# A nanobody against a Brochothrix rhomboid peptidase

The surface this nanobody covers is mostly helical, with aromatic and aliphatic side chains lying among polar and acidic ones. It belongs to the rhomboid protein membrane-associated serine peptidase of Brochothrix campestris, and the sequence may represent just one domain. All structures and binding effects here are inferred by computation, not observed.

Target: MVGVIEKNNYNDYVSDFLLGTIEFQKGNHAAAITALERAIAQEPNFPEAFYNLALVHQADGNRLKAIAAAKQASAQSSDASYKALYEKLNESN

Starting nanobody: QVKLEESGGGLVQAGGSLRLSCAASERIDRFYYLAWFRQAPGAEREFVAVIRWSSGKTYYADSVKGRFTISRDNAKVTVYLQMNNLKREDTAVYFCAVNGRDTSVPLGPLRFYWGQGTQVTVSS

Structure prediction before any mutation:
Amino acid sequence: MVGVIEKNNYNDYVSDFLLGTIEFQKGNHAAAITALERAIAQEPNFPEAFYNLALVHQADGNRLKAIAAAKQASAQSSDASYKALYEKLNESN
Amino acid sequence: QVKLEESGGGLVQAGGSLRLSCAASERIDRFYYLAWFRQAPGAEREFVAVIRWSSGKTYYADSVKGRFTISRDNAKVTVYLQMNNLKREDTAVYFCAVNGRDTSVPLGPLRFYWGQGTQVTVSS
Repeated sequence: MVGVIEKNNYNDYVSDFLLGTIEFQKGNHAAAITALERAIAQEPNFPEAFYNLALVHQADGNRLKAIAAAKQASAQSSDASYKALYEKLNESN
Repeated sequence: QVKLEESGGGLVQAGGSLRLSCAASERIDRFYYLAWFRQAPGAEREFVAVIRWSSGKTYYADSVKGRFTISRDNAKVTVYLQMNNLKREDTAVYFCAVNGRDTSVPLGPLRFYWGQGTQVTVSS
């Protein structure tokens, strides 16, 4: 599945998002982050990519990067789950 | 269980047309991308087309641009692939794919789900 995406979707920010999503599903956090960041670099208005990036960083134990990505997803979309994720991650003690 | 079901494949002569359909499980309450991929015998699965749910914006592999059109039904979770001017190189099993969020997983990731595939055979 991953190899199919990599071979057929080069140079398209949507394909980089899909690759990052698949790598995350496989537990390959570094590869997922790399692909999601490539997608965002090509298309900075990409709330779905920021949402998944936040979740990958959270799973990777990188709280500050998770918060930053979730903030972007929430700012770019009215999707209630994006705001909920940002608020959950951004809670201080 | 998330389920995708493709239909509309078959045998067609080169230059002909087919329309593929894919219905997705109601358990996915939000779709972000709906896509078609294909796999020829002995080859790896390759990207064909994708539509972004929120904007309706479409993207195509270079090999199908101008011949294939991806579309969606606004009222149903259904995605279509209109394939015109078919070539022998288009012979493959075509897979529907959906990027979405399973309603049973709160704040879960956007995941990718695959259908079972439908055969398209283009004869000379």

Numbering runs sequentially along each chain, without an antibody scheme. Every swap is in the binder, and each trial is made on and compared with the running best, initially the starting nanobody.

## Trial 1: N99R

Q: What happens when Asn99 in CDR3 becomes arginine?

A: Predicted affinity falls sharply. Asn99 rests against target Phe17, whereas the arginine variant cannot be placed reliably. A long, charged side chain may fit poorly beside that ring.

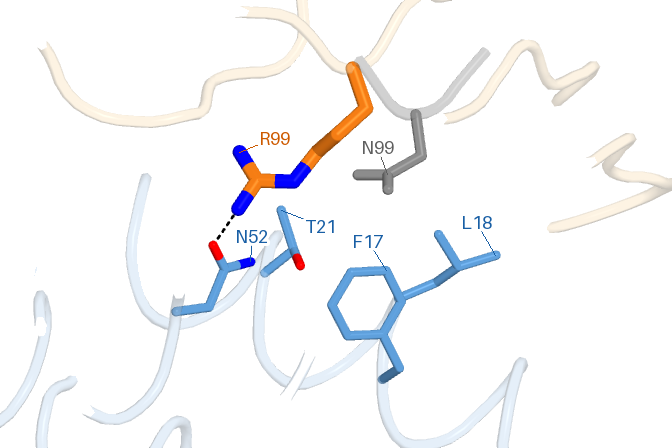
N99R near target Phe17, Leu18, Thr21 and Asn52, with the old side chain gray, the new one orange and target residues blue. In every panel, a dashed line is a polar contact in that particular model; a bond that most other predictions lack is treated as absent in the text.

## Trial 2: R101T

Q: How does threonine fare in place of Arg101 in CDR3?

A: It comes out behind in the prediction. Arg101 forms a salt bridge with target Asp79 and a hydrogen bond with target Ser81. Threonine makes no lasting contact, probably for lack of reach.

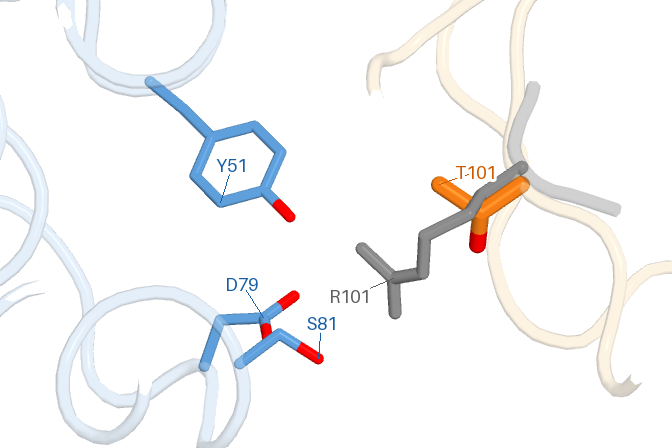
R101T with target Tyr51, Asp79 and Ser81.

## Trial 3: R30Y + L107F

Q: What about tyrosine at 30 in CDR1 with phenylalanine at 107 in CDR3?

A: The pair is predicted to be tolerated, with no clear gain. Tyr30 gives up arginine's salt bridge to target Asp79. Phe107 keeps leucine's packing on target Ala84 and Leu85 and adds Lys88, but loses Ser81 and a backbone hydrogen bond to Tyr51. Gains and losses may cancel.

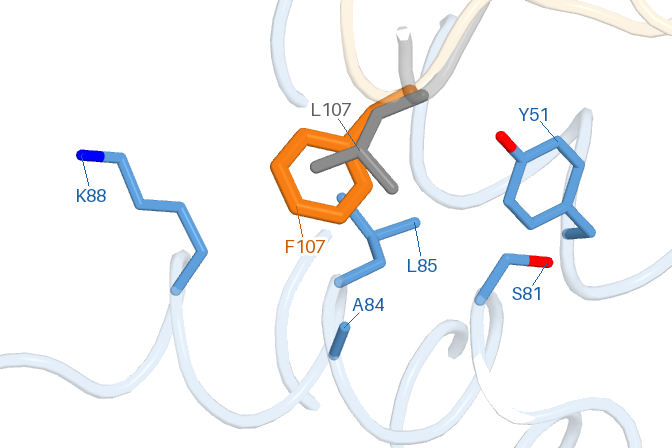
L107F with target Tyr51, Ser81, Ala84, Leu85 and Lys88.

## Trial 4: N99R + P109T

Q: What if arginine at 99 is paired with threonine at 109, both in CDR3?

A: The calculation strongly disfavors it. Asn99 lies on target Phe17 and Pro109 on target Phe24 and Leu55, but the variant has no dependable pose. Since N99R does this alone, the threonine cannot be judged.

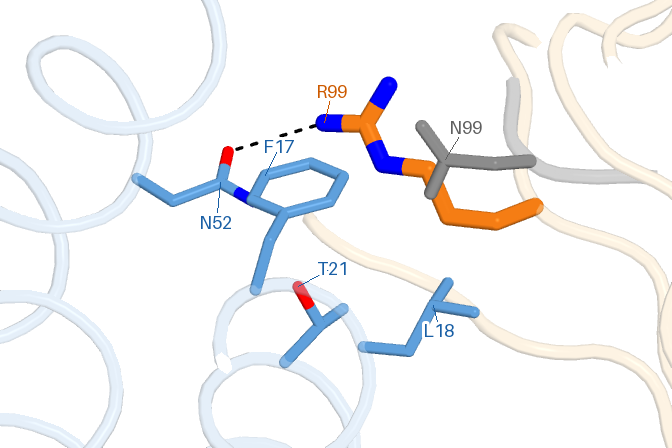
N99R with target Phe17, Leu18, Thr21 and Asn52.

## Trial 5: G108K

Q: What does lysine do in place of Gly108 in CDR3?

A: It is predicted to be damaging. The glycine backbone hydrogen-bonds to target Tyr51; with lysine, the binder's placement becomes uncertain. The loop may need glycine's small size or its freedom to adopt unusual backbone angles.

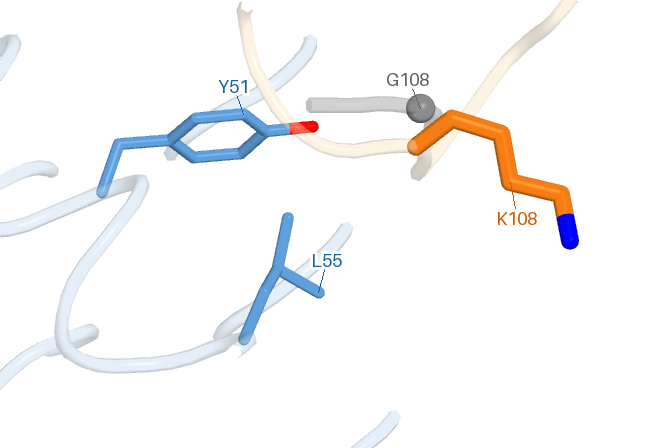
G108K with target Tyr51 and Leu55.

## Trial 6: R111V

Q: Does valine suit CDR3 position 111 more or less than arginine?

A: Valine comes out ahead in the prediction and joins the running best. Both residues pack against target Gln25, and binder Arg101 gains a hydrogen bond to target Tyr51. Arginine has no salt bridge here, so a compact side chain may supply the same packing with less flexibility to restrain.

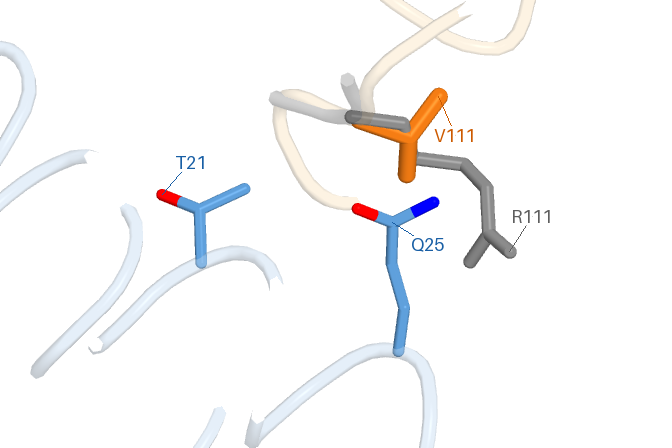
R111V with target Thr21 and Gln25.

## Trial 7: F112Y

Q: What follows from adding a hydroxyl to Phe112 in CDR3?

A: Predicted affinity drops steeply. Tyrosine keeps phenylalanine's contacts with target Leu18 and Thr21, but loses Ile22 and the backbone hydrogen bond to Gln25. Binder Arg101 also loses its bond to target Tyr51. The hydroxyl is plausibly costly to bury on this largely nonpolar patch.

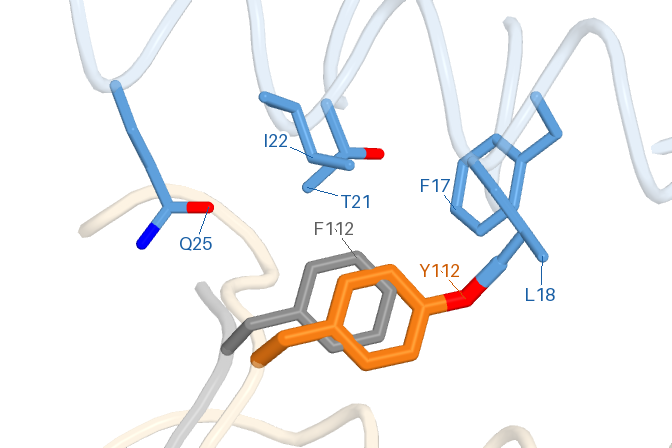
F112Y with target Phe17, Leu18, Thr21, Ile22 and Gln25.

## Trial 8: P109R + L110E

Q: How do opposite charges fare at CDR3 positions 109 and 110?

A: They are disfavored by the calculation. Arg109 only grazes target Tyr51, abandoning proline's seat on Phe24 and Leu55. Glu110 still touches target Tyr51 and Asn52, but loses leucine's packing on Glu48 and its backbone bond to Asn52. Both swaps put charge where hydrocarbon was packed, and either could be responsible.

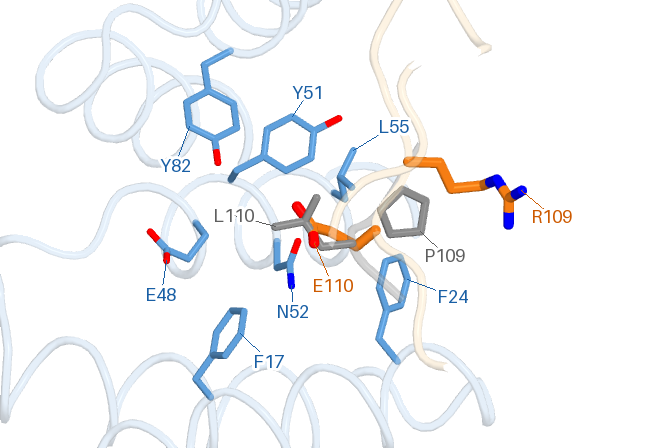
P109R + L110E with target residues including Phe24, Glu48, Tyr51, Asn52 and Leu55.

## Trial 9: Y59D + T103P

Q: What comes of aspartate at 59 in CDR2 with proline at 103 in CDR3?

A: The pair is predicted to be advantageous and is carried forward. Asp59 keeps tyrosine's hydrogen bond to target Tyr13 and packs there instead of on Val14. Neither residue at 103 holds a steady contact, though proline may stiffen the loop.

The binder also shifts. Its Lys57 gains a salt bridge to target Glu43 and its framework Phe47 settles on target Asp12 and Val14, while its Phe112 loses the bond to target Gln25. Neither swap can take the credit alone.

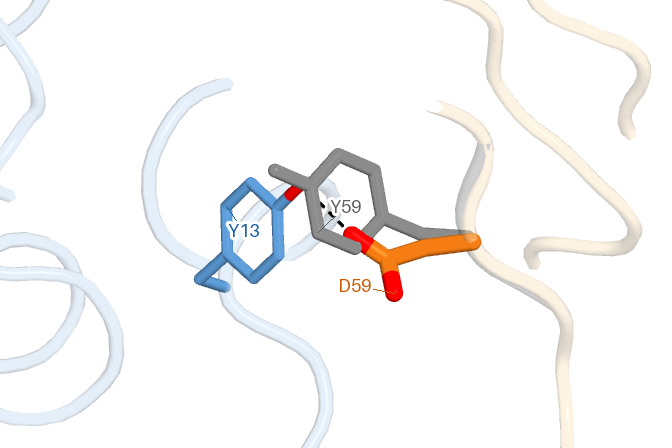
Y59D with target Tyr13, the old binder laid onto the new pose.

## Trial 10: N99T

Q: How does threonine fare at CDR3 position 99?

A: It comes out far behind in the prediction. Asparagine sits on target Phe17, while threonine, like arginine, yields no trustworthy pose. Bulk alone therefore cannot explain this position. Asparagine's shape or amide may support the loop, though the contacts do not settle it.

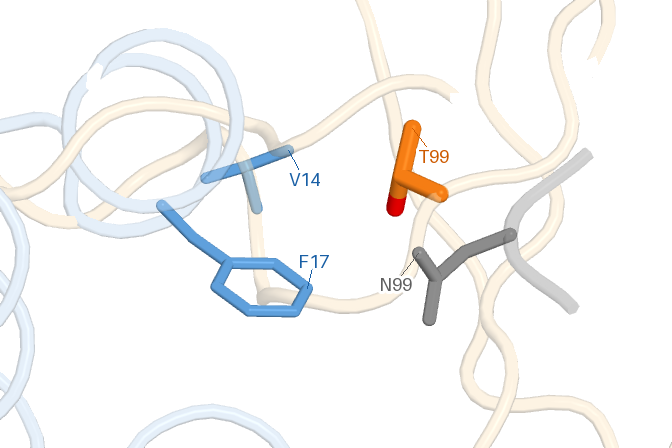
N99T with target Val14 and Phe17, the variant laid onto the earlier design's pose.

## Trial 11: Y32P + D59Y

Q: What if Tyr32 in CDR1 becomes proline while CDR2 position 59 returns to tyrosine?

A: Predicted affinity falls. Tyr32 packs on target Glu48, Asp79 and Tyr82 and hydrogen-bonds to Asp79; proline retains only Glu48. Tyr59 trades target Tyr13 for Asn11 and Val14, and the pose shifts. Losing the ring at 32 may matter, but the two effects cannot be separated.

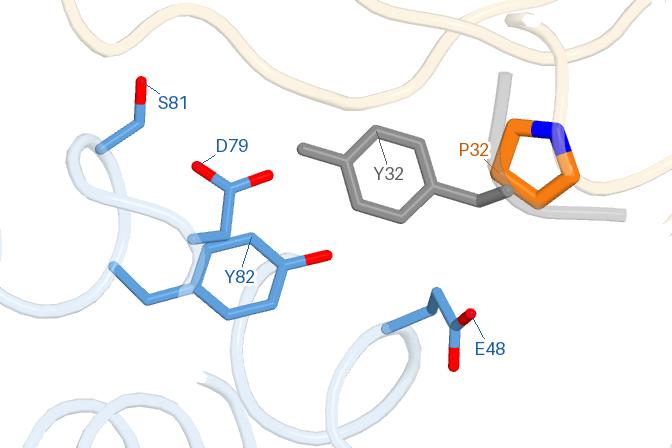
Y32P with target Glu48, Asp79, Ser81 and Tyr82.

## Trial 12: Y32E + R101H

Q: What about glutamate at 32 in CDR1 with histidine at 101 in CDR3?

A: The combination is predicted to be damaging. Glu32 loses tyrosine's hold on target Asp79 and Tyr82 and brings a negative charge close to target Glu48. His101 keeps arginine's packing on target Tyr51 but not its hydrogen bond to Ser81. Repulsion and shorter reach may both contribute.

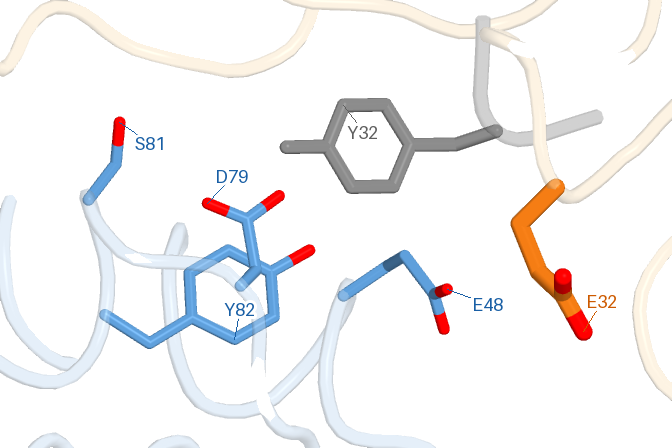
Y32E with target Glu48, Asp79, Ser81 and Tyr82.

## Trial 13: R52G

Q: What happens when Arg52 in CDR2 is cut back to glycine?

A: The variant comes out behind in the prediction. Arginine forms a salt bridge with target Glu48 and a hydrogen bond to the backbone of target Asn45. Glycine holds neither, and the binder shifts, which suggests that arginine helps anchor the pose.

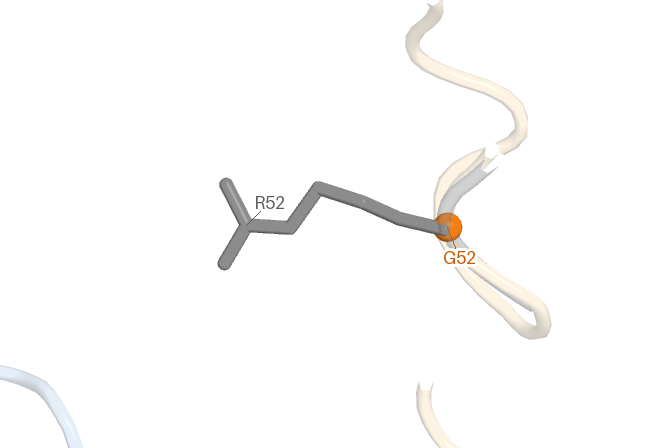
R52G, with the old binder laid onto the new pose and no target residue near enough to draw.

## Trial 14: P109S

Q: How does serine compare with Pro109 in CDR3?

A: The calculation disfavors it. Proline packs against target Phe24 and Leu55, while serine touches only Phe24. Proline's nonpolar ring probably fills this spot better and may also hold the loop in shape.

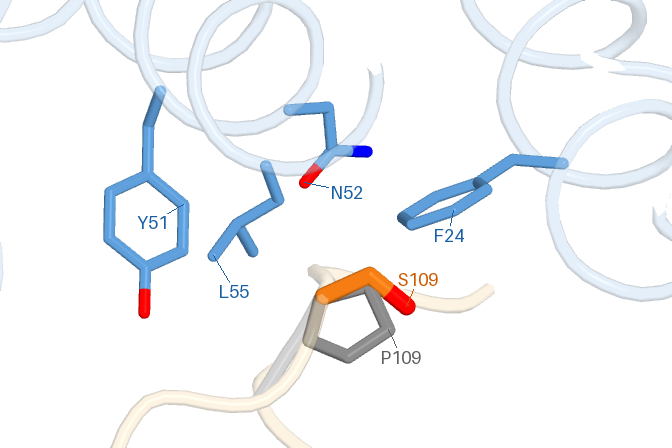
P109S with target Phe24, Tyr51, Asn52 and Leu55.

## Trial 15: L107P

Q: What does proline do in place of Leu107 in CDR3?

A: It is predicted to be severely damaging. Leucine packs on target Ser81 and Ala84 and bonds through its backbone to Tyr51; proline merely brushes Tyr51. Phenylalanine also lost that bond in a tolerated pair, so lost packing or a distorted backbone is the likelier cause.

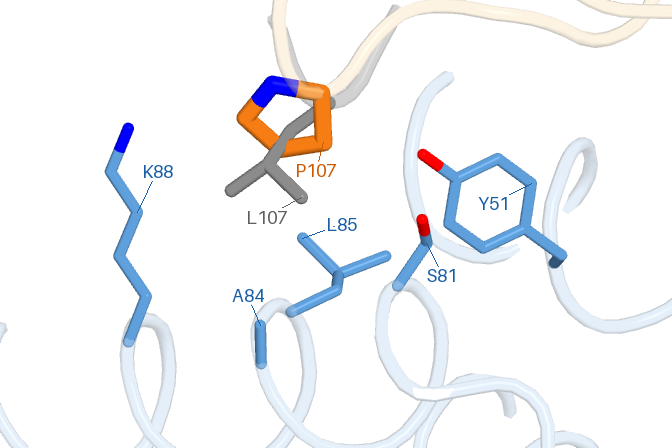
L107P with target Tyr51, Ser81, Ala84, Leu85 and Lys88.

## Trial 16: Y33L

Q: How does leucine fare in place of Tyr33 in CDR1?

A: Predicted affinity rises markedly, and this becomes the running best. Leucine gives up tyrosine's hydrogen bond to target Glu48, keeps the packing on Phe46 and Glu48, and adds Phe17. A good nonpolar fit against the target's rings seems worth more than that bond.

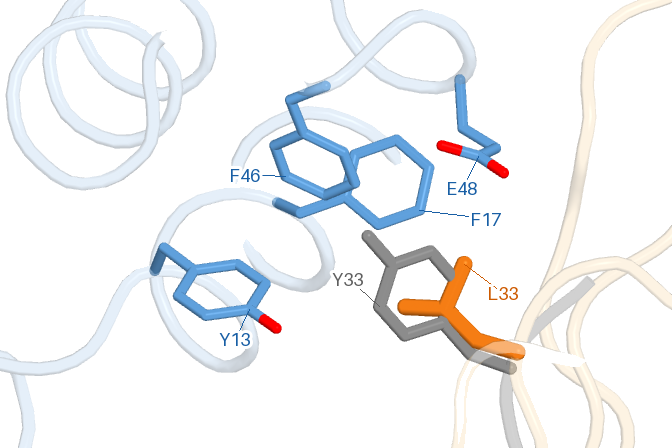
Y33L with target Tyr13, Phe17, Phe46 and Glu48.

## Trial 17: L110K

Q: What if Leu110 in CDR3 becomes lysine?

A: It comes out behind in the prediction. Lysine keeps leucine's contacts with target Tyr51 and Asn52, loses Glu48, and gains Tyr82 and a hydrogen bond to Ser81. However, binder Arg101 lets go of target Tyr51, and binder Tyr32 of target Tyr82. The new contacts appear to come at these residues' expense.

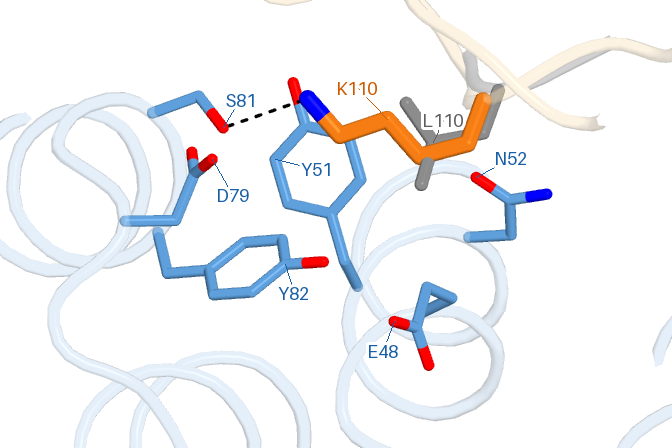
L110K with target Glu48, Tyr51, Asn52, Asp79, Ser81 and Tyr82.

## The resulting design: Y33L + Y59D + T103P + R111V

The overall best comes from trial 16. It is far ahead of the start in the prediction, with a confidently modelled interface.

Final nanobody: QVKLEESGGGLVQAGGSLRLSCAASERIDRFYLLAWFRQAPGAEREFVAVIRWSSGKTDYADSVKGRFTISRDNAKVTVYLQMNNLKREDTAVYFCAVNGRDPSVPLGPLVFYWGQGTQVTVSS

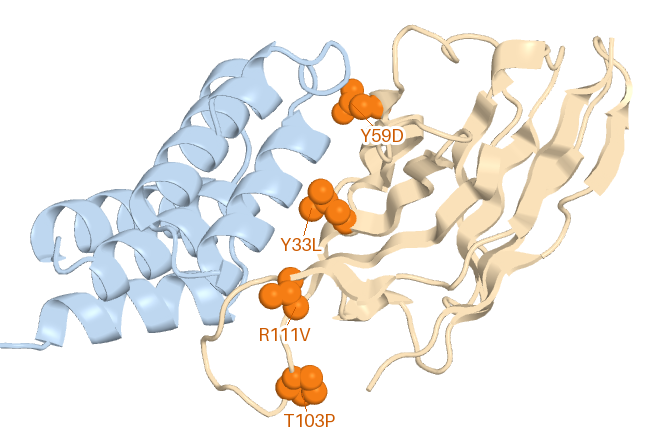
The final complex, with the target pale blue, the binder pale orange and side chains that differ from the start as orange spheres.

## What this target wants

The predictions favor nonpolar side chains on the target's hydrophobic patches: binder Leu33 on Phe17 and Phe46, binder Pro109 on Phe24 and Leu55, and binder Phe112 on Phe17, Leu18 and Thr21. Around target Tyr51, they favor a sizeable hydrophobic residue at binder position 107, glycine at 108 and leucine at 110, with compact valine following at 111. Binder Asn99 is best retained against target Phe17.

On the polar side, they favor binder Arg52 for target Glu48, and binder Arg101 for target Ser81 and Tyr51. Binder Tyr32 beside target Asp79, and binder Asp59 with Pro103, are also preferred, though the evidence comes only from paired swaps.

The calculations argue against charge at binder positions 108 to 110, proline at 107, a hydroxyl on the ring at 112 and, less certainly, an acid at 32 next to target Glu48.